# Fitting a nanobody to a Crp/Fnr family regulator

Consider a lone phenylalanine on a helix lined with arginines and a glutamate. It is the landmark of our site on the target, a Crp/Fnr family transcriptional regulator from Pseudomonadota.

Here is the target: MRIVSAAQEILERLAGGSLPDWHLVESALRRKPLAPGDCLFLVGVAHPVVYFVESGVIKMVYETYDGDAWVKAFAAEGRFFASLAALTPGGVTSFSAIAACPASVESLPYHLLDQLGDKYPQWQRALRRGFEIYGFRKEARERDLLTLSAEERYRRFIEEYPHIAERVTDRDIAGYVRVTPVALSRIKARIKLRQTEEDDAF

And here is our starting nanobody: QVQLQESGGGLVQPGGSLRLSCAASGSVYGIDLTGWYRQPPGKQREWVATILGAGSIDYADSVKGRFAISRDNAKNTVYLQMNDLKPEDTAVYYCNALSGSGNSWGQGTQVTVSS

Computed backbone of the complex, before any changes:
Amino acid sequence: MRIVSAAQEILERLAGGSLPDWHLVESALRRKPLAPGDCLFLVGVAHPVVYFVESGVIKMVYETYDGDAWVKAFAAEGRFFASLAALTPGGVTSFSAIAACPASVESLPYHLLDQLGDKYPQWQRALRRGFEIYGFRKEARERDLLTLSAEERYRRFIEEYPHIAERVTDRDIAGYVRVTPVALSRIKARIKLRQTEEDDAF
Amino acid sequence: QVQLQESGGGLVQPGGSLRLSCAASGSVYGIDLTGWYRQPPGKQREWVATILGAGSIDYADSVKGRFAISRDNAKNTVYLQMNDLKPEDTAVYYCNALSGSGNSWGQGTQVTVSS
Repeated sequence: MRIVSAAQEILERLAGGSLPDWHLVESALRRKPLAPGDCLFLVGVAHPVVYFVESGVIKMVYETYDGDAWVKAFAAEGRFFASLAALTPGGVTSFSAIAACPASVESLPYHLLDQLGDKYPQWQRALRRGFEIYGFRKEARERDLLTLSAEERYRRFIEEYPHIAERVTDRDIAGYVRVTPVALSRIKARIKLRQTEEDDAF
Repeated sequence: QVQLQESGGGLVQPGGSLRLSCAASGSVYGIDLTGWYRQPPGKQREWVATILGAGSIDYADSVKGRFAISRDNAKNTVYLQMNDLKPEDTAVYYCNALSGSGNSWGQGTQVTVSS
């Protein structure tokens, strides 16, 4: 049972304490339940909204010109996300957000958070820390894509995010690892064979 | 998914020092930030310090200059070095981690500052 909203829990950790004028945020907070496959938002729309995951897994998807779909990231409980491109004046979303499993998210208009950041140092800290975390996640993801093999990226994903891996499809995982579903199947087979050889050698 | 264990609390005289440890286990790669909080006797839990995965640090005003948070990534352990301790620092100290698997708290460690 959750006494406070996911948004409150996350934002207070980012700020390091309670946040002034919380009643304004509470009145603007919206909860949205999602069935698997439900689209939270599509790429290319005006959507200056920040999301907080209460339960489930959201996948963030890029579609390329030739119809391929790649997963830029997953967000599960304790995570927040937005399309940063959509948070700027006149901006539009750069990806689509889709429920990978049954999910519930909470939303806040970014403009409210931005205004509160202008008024209060606690809100400014929360926003600053949120952008820093988001930036660090992107840097780590970029480094892995550039410096690790697909098999190493798959291993890291399974080891570090088992709670996501068990709730998404192999097609989603392949899109995240940045390989075809066939290539992922081959990676999984190689890992399983190596595991068997290690067990037998003992 | 993330388990936290605090240690290093105890009884110390005013002006003394202690170092608290917060050892993390489980799905530690996904930790976005680790924080120290404290609950003084009869009061609500209050924030002390935060360290982000990228290394950025913030302190509550009441402890700036006296406390230092640090991290040893090889041991998955965050430390709180507490210097120039005062009676008002008496509290149960809690470690907190916010991660991609949710919000995790340790069980707490008692710090008592008294003459």

Every structure and outcome we discuss is a computational prediction, and none is measured. Numbering runs sequentially along each chain, with no antibody scheme.

That phenylalanine is the target's F136, and it lies against the nanobody's CDR2. CDR1 meets target R79 and R137, while CDR3 reaches from target E9 to H163. Every substitution is made in the nanobody, on the current lead, which at first is the starting design.

## 1. S101D

We begin in CDR3, where S101 rests against target H163. Aspartate here is predicted to be deleterious. It keeps H163 and adds target Y161, but the loop loses its backbone hydrogen bonds to H163 and E77, along with its contact with target I10. A negative charge near the target's glutamates may displace the loop.

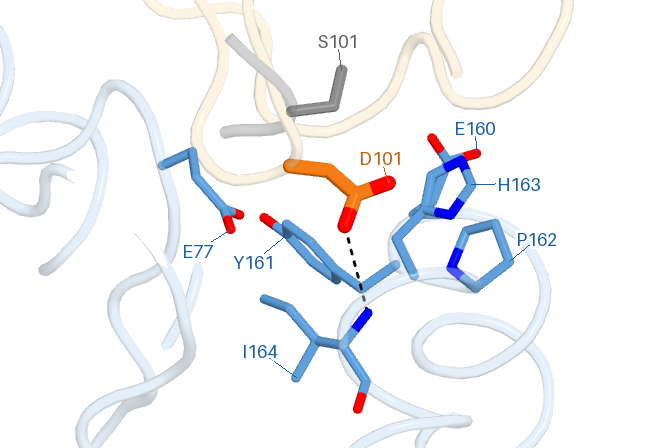
S101D, with the old side chain gray, the new one orange, and target residues including E77, Y161 and H163 blue. In every panel, a dashed line is a polar contact in that particular model; the discussion ignores those that don't recur across predictions.

## 2. S99D

Nearby, S99 only grazes target E77, G78 and R79. With aspartate, the variant is less likely to bind, by the model. No salt bridge to R79 forms, and binder L98 leaves target I10. Perhaps the loop has trouble accommodating more than a serine here.

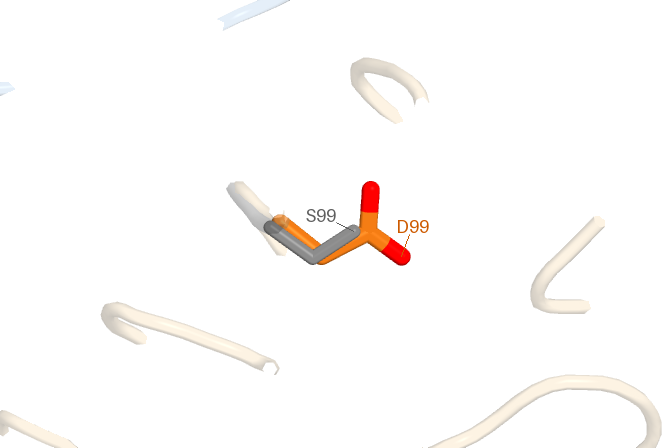
S99D, with no target residue close enough to be drawn.

## 3. A54L and S56Y

In CDR2, A54 leans on target F136, and S56 brushes R129 and E132. Enlarging both is predicted to be strongly deleterious. The model cannot settle on a bound arrangement. Crowding against the helix is plausible, but we cannot blame either substitution alone.

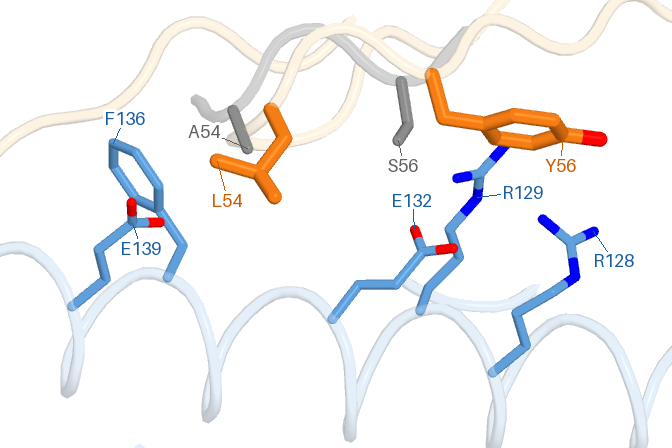
A54L and S56Y laid onto the current lead's pose, near target R129, E132 and F136.

## 4. S101V

Back at S101, beside target H163, we now have valine. The prediction is neutral, and the current lead keeps serine. Valine preserves the H163 contact, which suggests that aspartate's trouble lies in its charge more than its size.

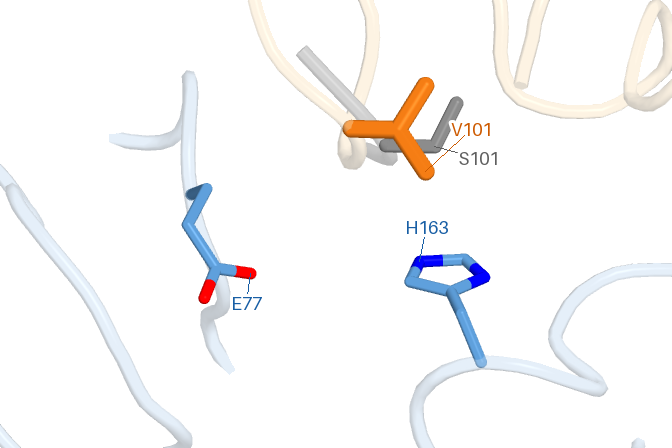
S101V beside target E77 and H163.

## 5. D58G and S99I

D58 in CDR2 forms salt bridges with target R128 and R129, while S99 skims the stretch from E77 to R79. Changing both makes binding far less likely, by the model, and leaves no reliable complex to inspect. Glycine cannot make those bridges, and isoleucine may crowd CDR3; either could be responsible.

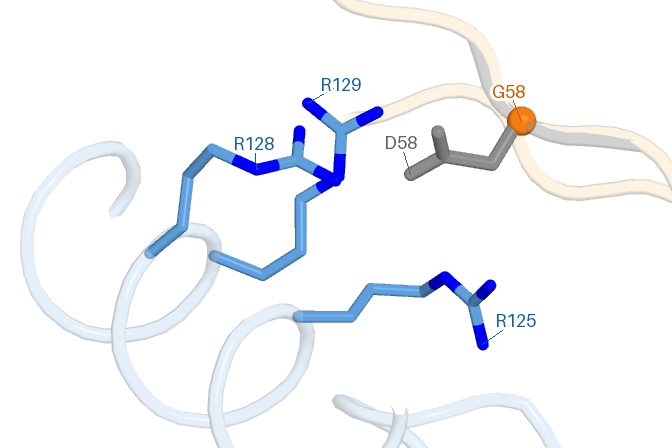
D58G laid onto the current lead's pose, near target R125, R128 and R129.

## 6. Y29E

In CDR1, Y29 lies against target E160 and Y161. Glutamate is predicted to be neutral and is not carried forward. It still touches E160, despite their like charges, and its backbone hydrogen-bonds to target R137. The gain and the repulsion may roughly cancel.

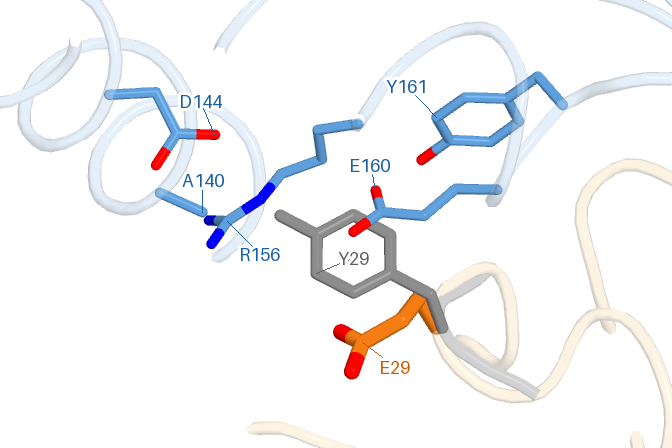
Y29E near target R156, E160 and Y161.

## 7. N96W

At the base of CDR3, N96 hardly reaches target R13. The model finds tryptophan deleterious. The ring does settle against R13, and some new contacts appear elsewhere, but binder G30, L33 and A54 lose their holds on target R79, L14 and F136, respectively. Its bulk probably shifts the whole nanobody.

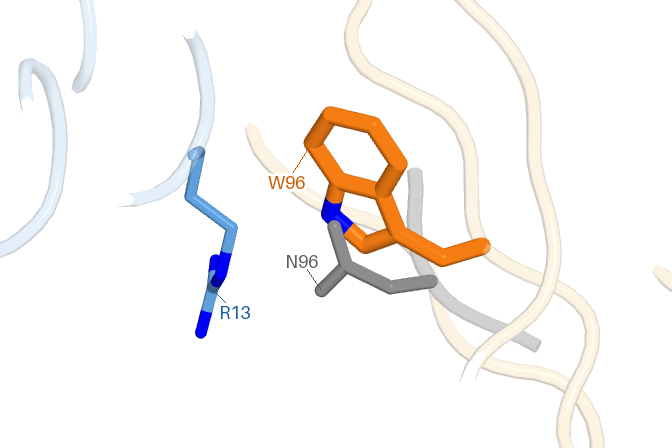
N96W beside target R13.

## 8. D32Q

D32 in CDR1 makes salt bridges with target R79 and R137 and touches I133. The glutamine variant is predicted to be far less likely to bind. No trustworthy placement emerges. Glutamine is polar but longer and uncharged, so it presumably cannot hold the arginines as aspartate does.

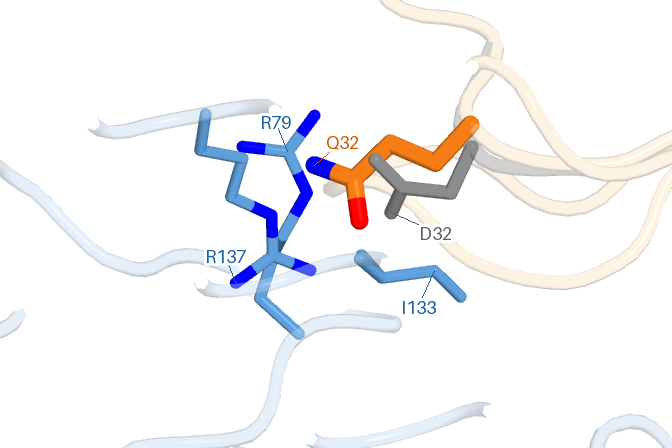
D32Q laid onto the current lead's pose, near target R79, I133 and R137.

## 9. L98M

L98 in CDR3 sits against target I10. Methionine comes out neutral in the model, so leucine stays. The new side chain contacts target R13 and L14 instead, apparently exchanging one patch of nonpolar surface for another.

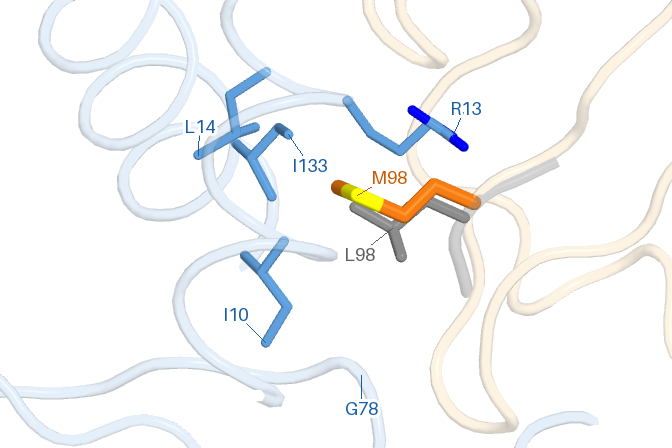
L98M among target I10, R13 and L14.

## 10. S99R

Now S99, at the fringe of target E77, G78 and R79, becomes arginine. This substitution is predicted to be deleterious. Arginine hydrogen-bonds to the backbone of target E160, but binder G30, L33 and L98 lose contacts with R79, L14 and I10. Since both charges fare poorly here, size may be the common problem.

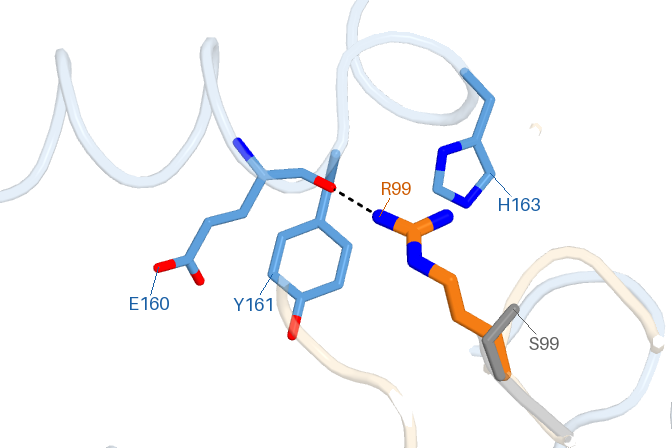
S99R near target E160, Y161 and H163.

## 11. L52R

L52 in CDR2 nestles among target R129, E132 and I133. Arginine makes the nanobody much less likely to bind, by the model, which no longer docks it with confidence. Although E132 offers an opposite charge, a long cation probably fits badly between R129 and nonpolar I133.

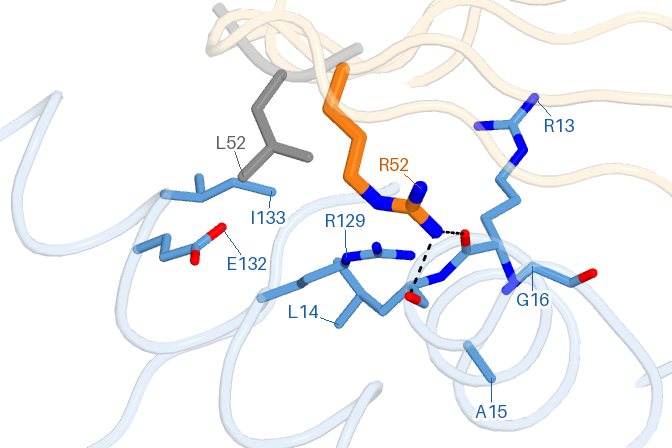
L52R with target residues including R129, E132 and I133.

## 12. L98V

We return to L98, the neighbor of target I10, with valine. The predicted effect is strongly deleterious, and there is no dependable structure to explain it. Given that methionine is tolerated, valine may be too short, or its branch next to the backbone may distort the loop.

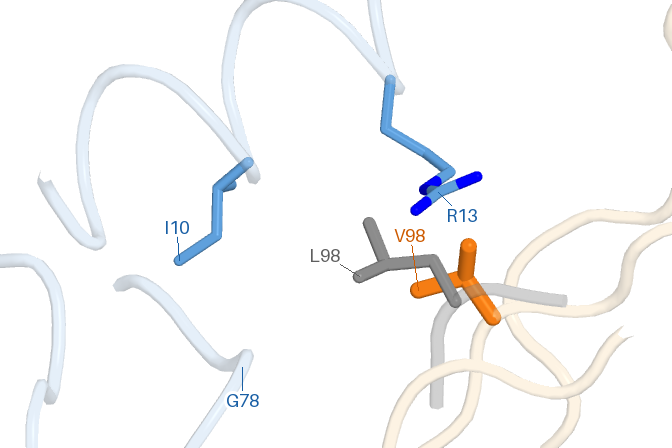
L98V near target I10, R13 and G78.

## 13. D32I

Next, isoleucine replaces D32, the partner of target R79, R137 and I133. Binding becomes far less likely in the prediction, and the nanobody's position is uncertain. Neither a polar nor a nonpolar replacement serves here, which points to the negative charge as the important feature.

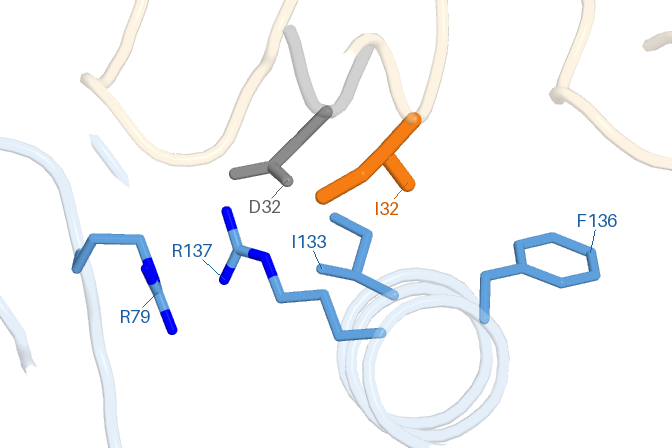
D32I among target R79, I133, F136 and R137.

## 14. G53I

G53 in CDR2 makes only glancing contact with target F136. Isoleucine is predicted to be beneficial, and this variant becomes the current lead. I53 presses against the ring, and the backbones of binder Y29, G30 and I31 gain hydrogen bonds to target R137. Covering F136 seems to seat CDR1 better too, outweighing the loss of binder L52's contact with E132 and D58's bridge to R128.

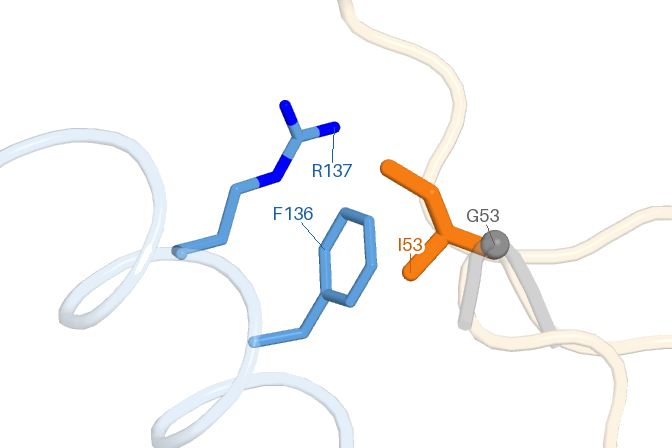
G53I beside target F136 and R137.

## 15. L52I

Next door, L52 now touches target R129 and I133. With its isomer, isoleucine, the nanobody is more likely to bind, by the model, so I52 joins I53 in the current lead. Contact with target E132 returns, binder I53 reaches I133, and binder S56 meets R129. Moving a branch apparently improves the fit while keeping this spot nonpolar.

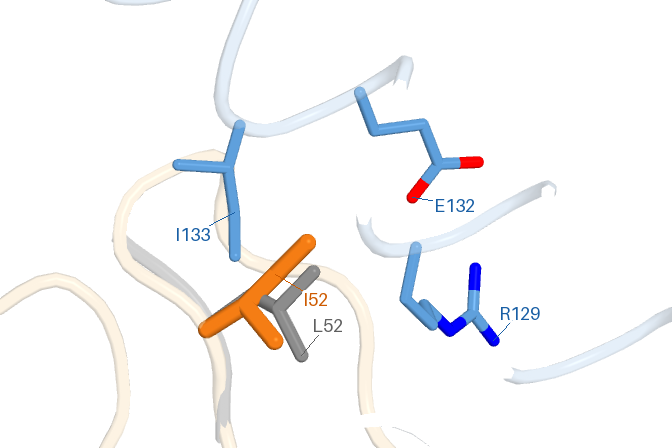
L52I against target R129, E132 and I133.

## 16. G100D and N103S

In CDR3, G100 has a backbone hydrogen bond to target H163, and N103 by now only brushes E9 and R13. Together, the substitutions are predicted to be beneficial, and both are carried forward.

D100 keeps the backbone bond and adds a salt bridge to target R79, a side-chain hydrogen bond to H163 and contact with Y161. S103 hydrogen-bonds to E9. In the binder's framework, Y37 gains a hydrogen bond to R13 as W105 loses touch with it. The new polar contacts probably explain the gain, though we cannot divide the credit.

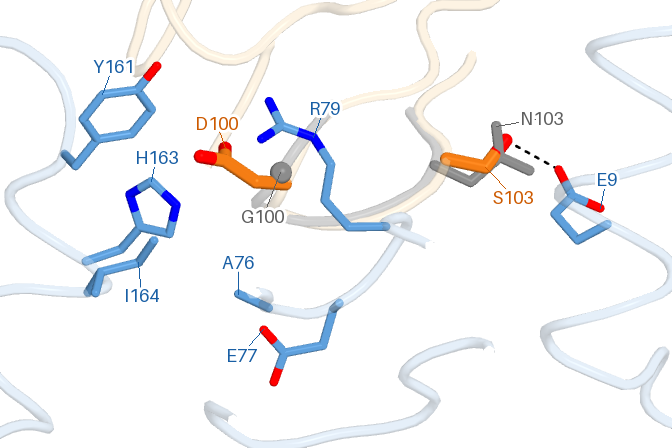
G100D and N103S with target E9, R79, Y161 and H163.

## 17. L33I

L33 in CDR1 rests on target R13 and L14. Isoleucine is neutral by the model, and the current lead retains leucine. I33 keeps both contacts and adds target I133, but binder Y37 loses its hydrogen bond to R13, among other small exchanges that seem to balance.

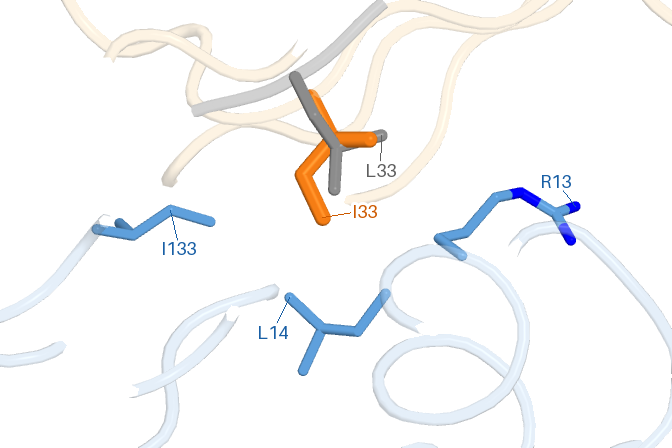
L33I near target R13, L14 and I133.

## What this target wants

The best design carries L52I, G53I, G100D and N103S. Its modelled interface is confident, and it is predicted to be far more likely to bind than the start.

Here is its sequence: QVQLQESGGGLVQPGGSLRLSCAASGSVYGIDLTGWYRQPPGKQREWVATIIIAGSIDYADSVKGRFAISRDNAKNTVYLQMNDLKPEDTAVYYCNALSDSGSSWGQGTQVTVSS

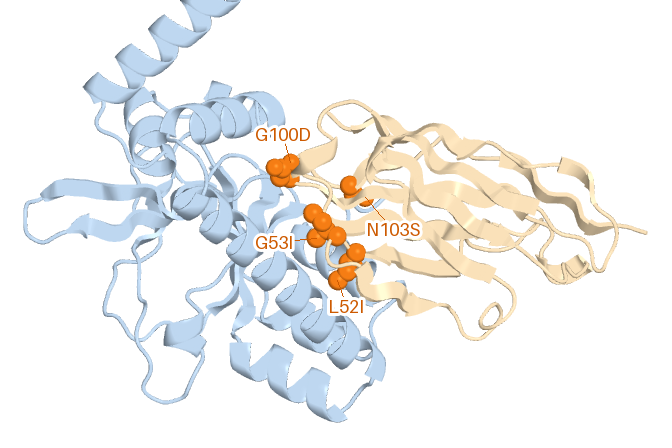
The final complex, with the target pale blue, the binder pale orange and the side chains that differ from the start as orange spheres.

So what do we take away? The predictions favor acidic side chains that can reach the target's arginines. The clearest case is binder D32, between R79 and R137. D100 against R79 and D58 against R129 fit the pattern, although neither is tested alone.

They also favor nonpolar cover for the target's helices: isoleucines at binder positions 52 and 53 over I133 and F136, leucine or isoleucine at 33, and leucine or methionine at 98. Serine suits 99 and, alongside D100, 103.

And they advise against removing the charge at binder position 32, putting arginine at 52, shortening 98 to valine, or placing aspartate at 101. Added bulk is disfavored at 96, at 99, and at 54 and 56 together. In these models, a new contact is worth having when the rest of the interface can accommodate it.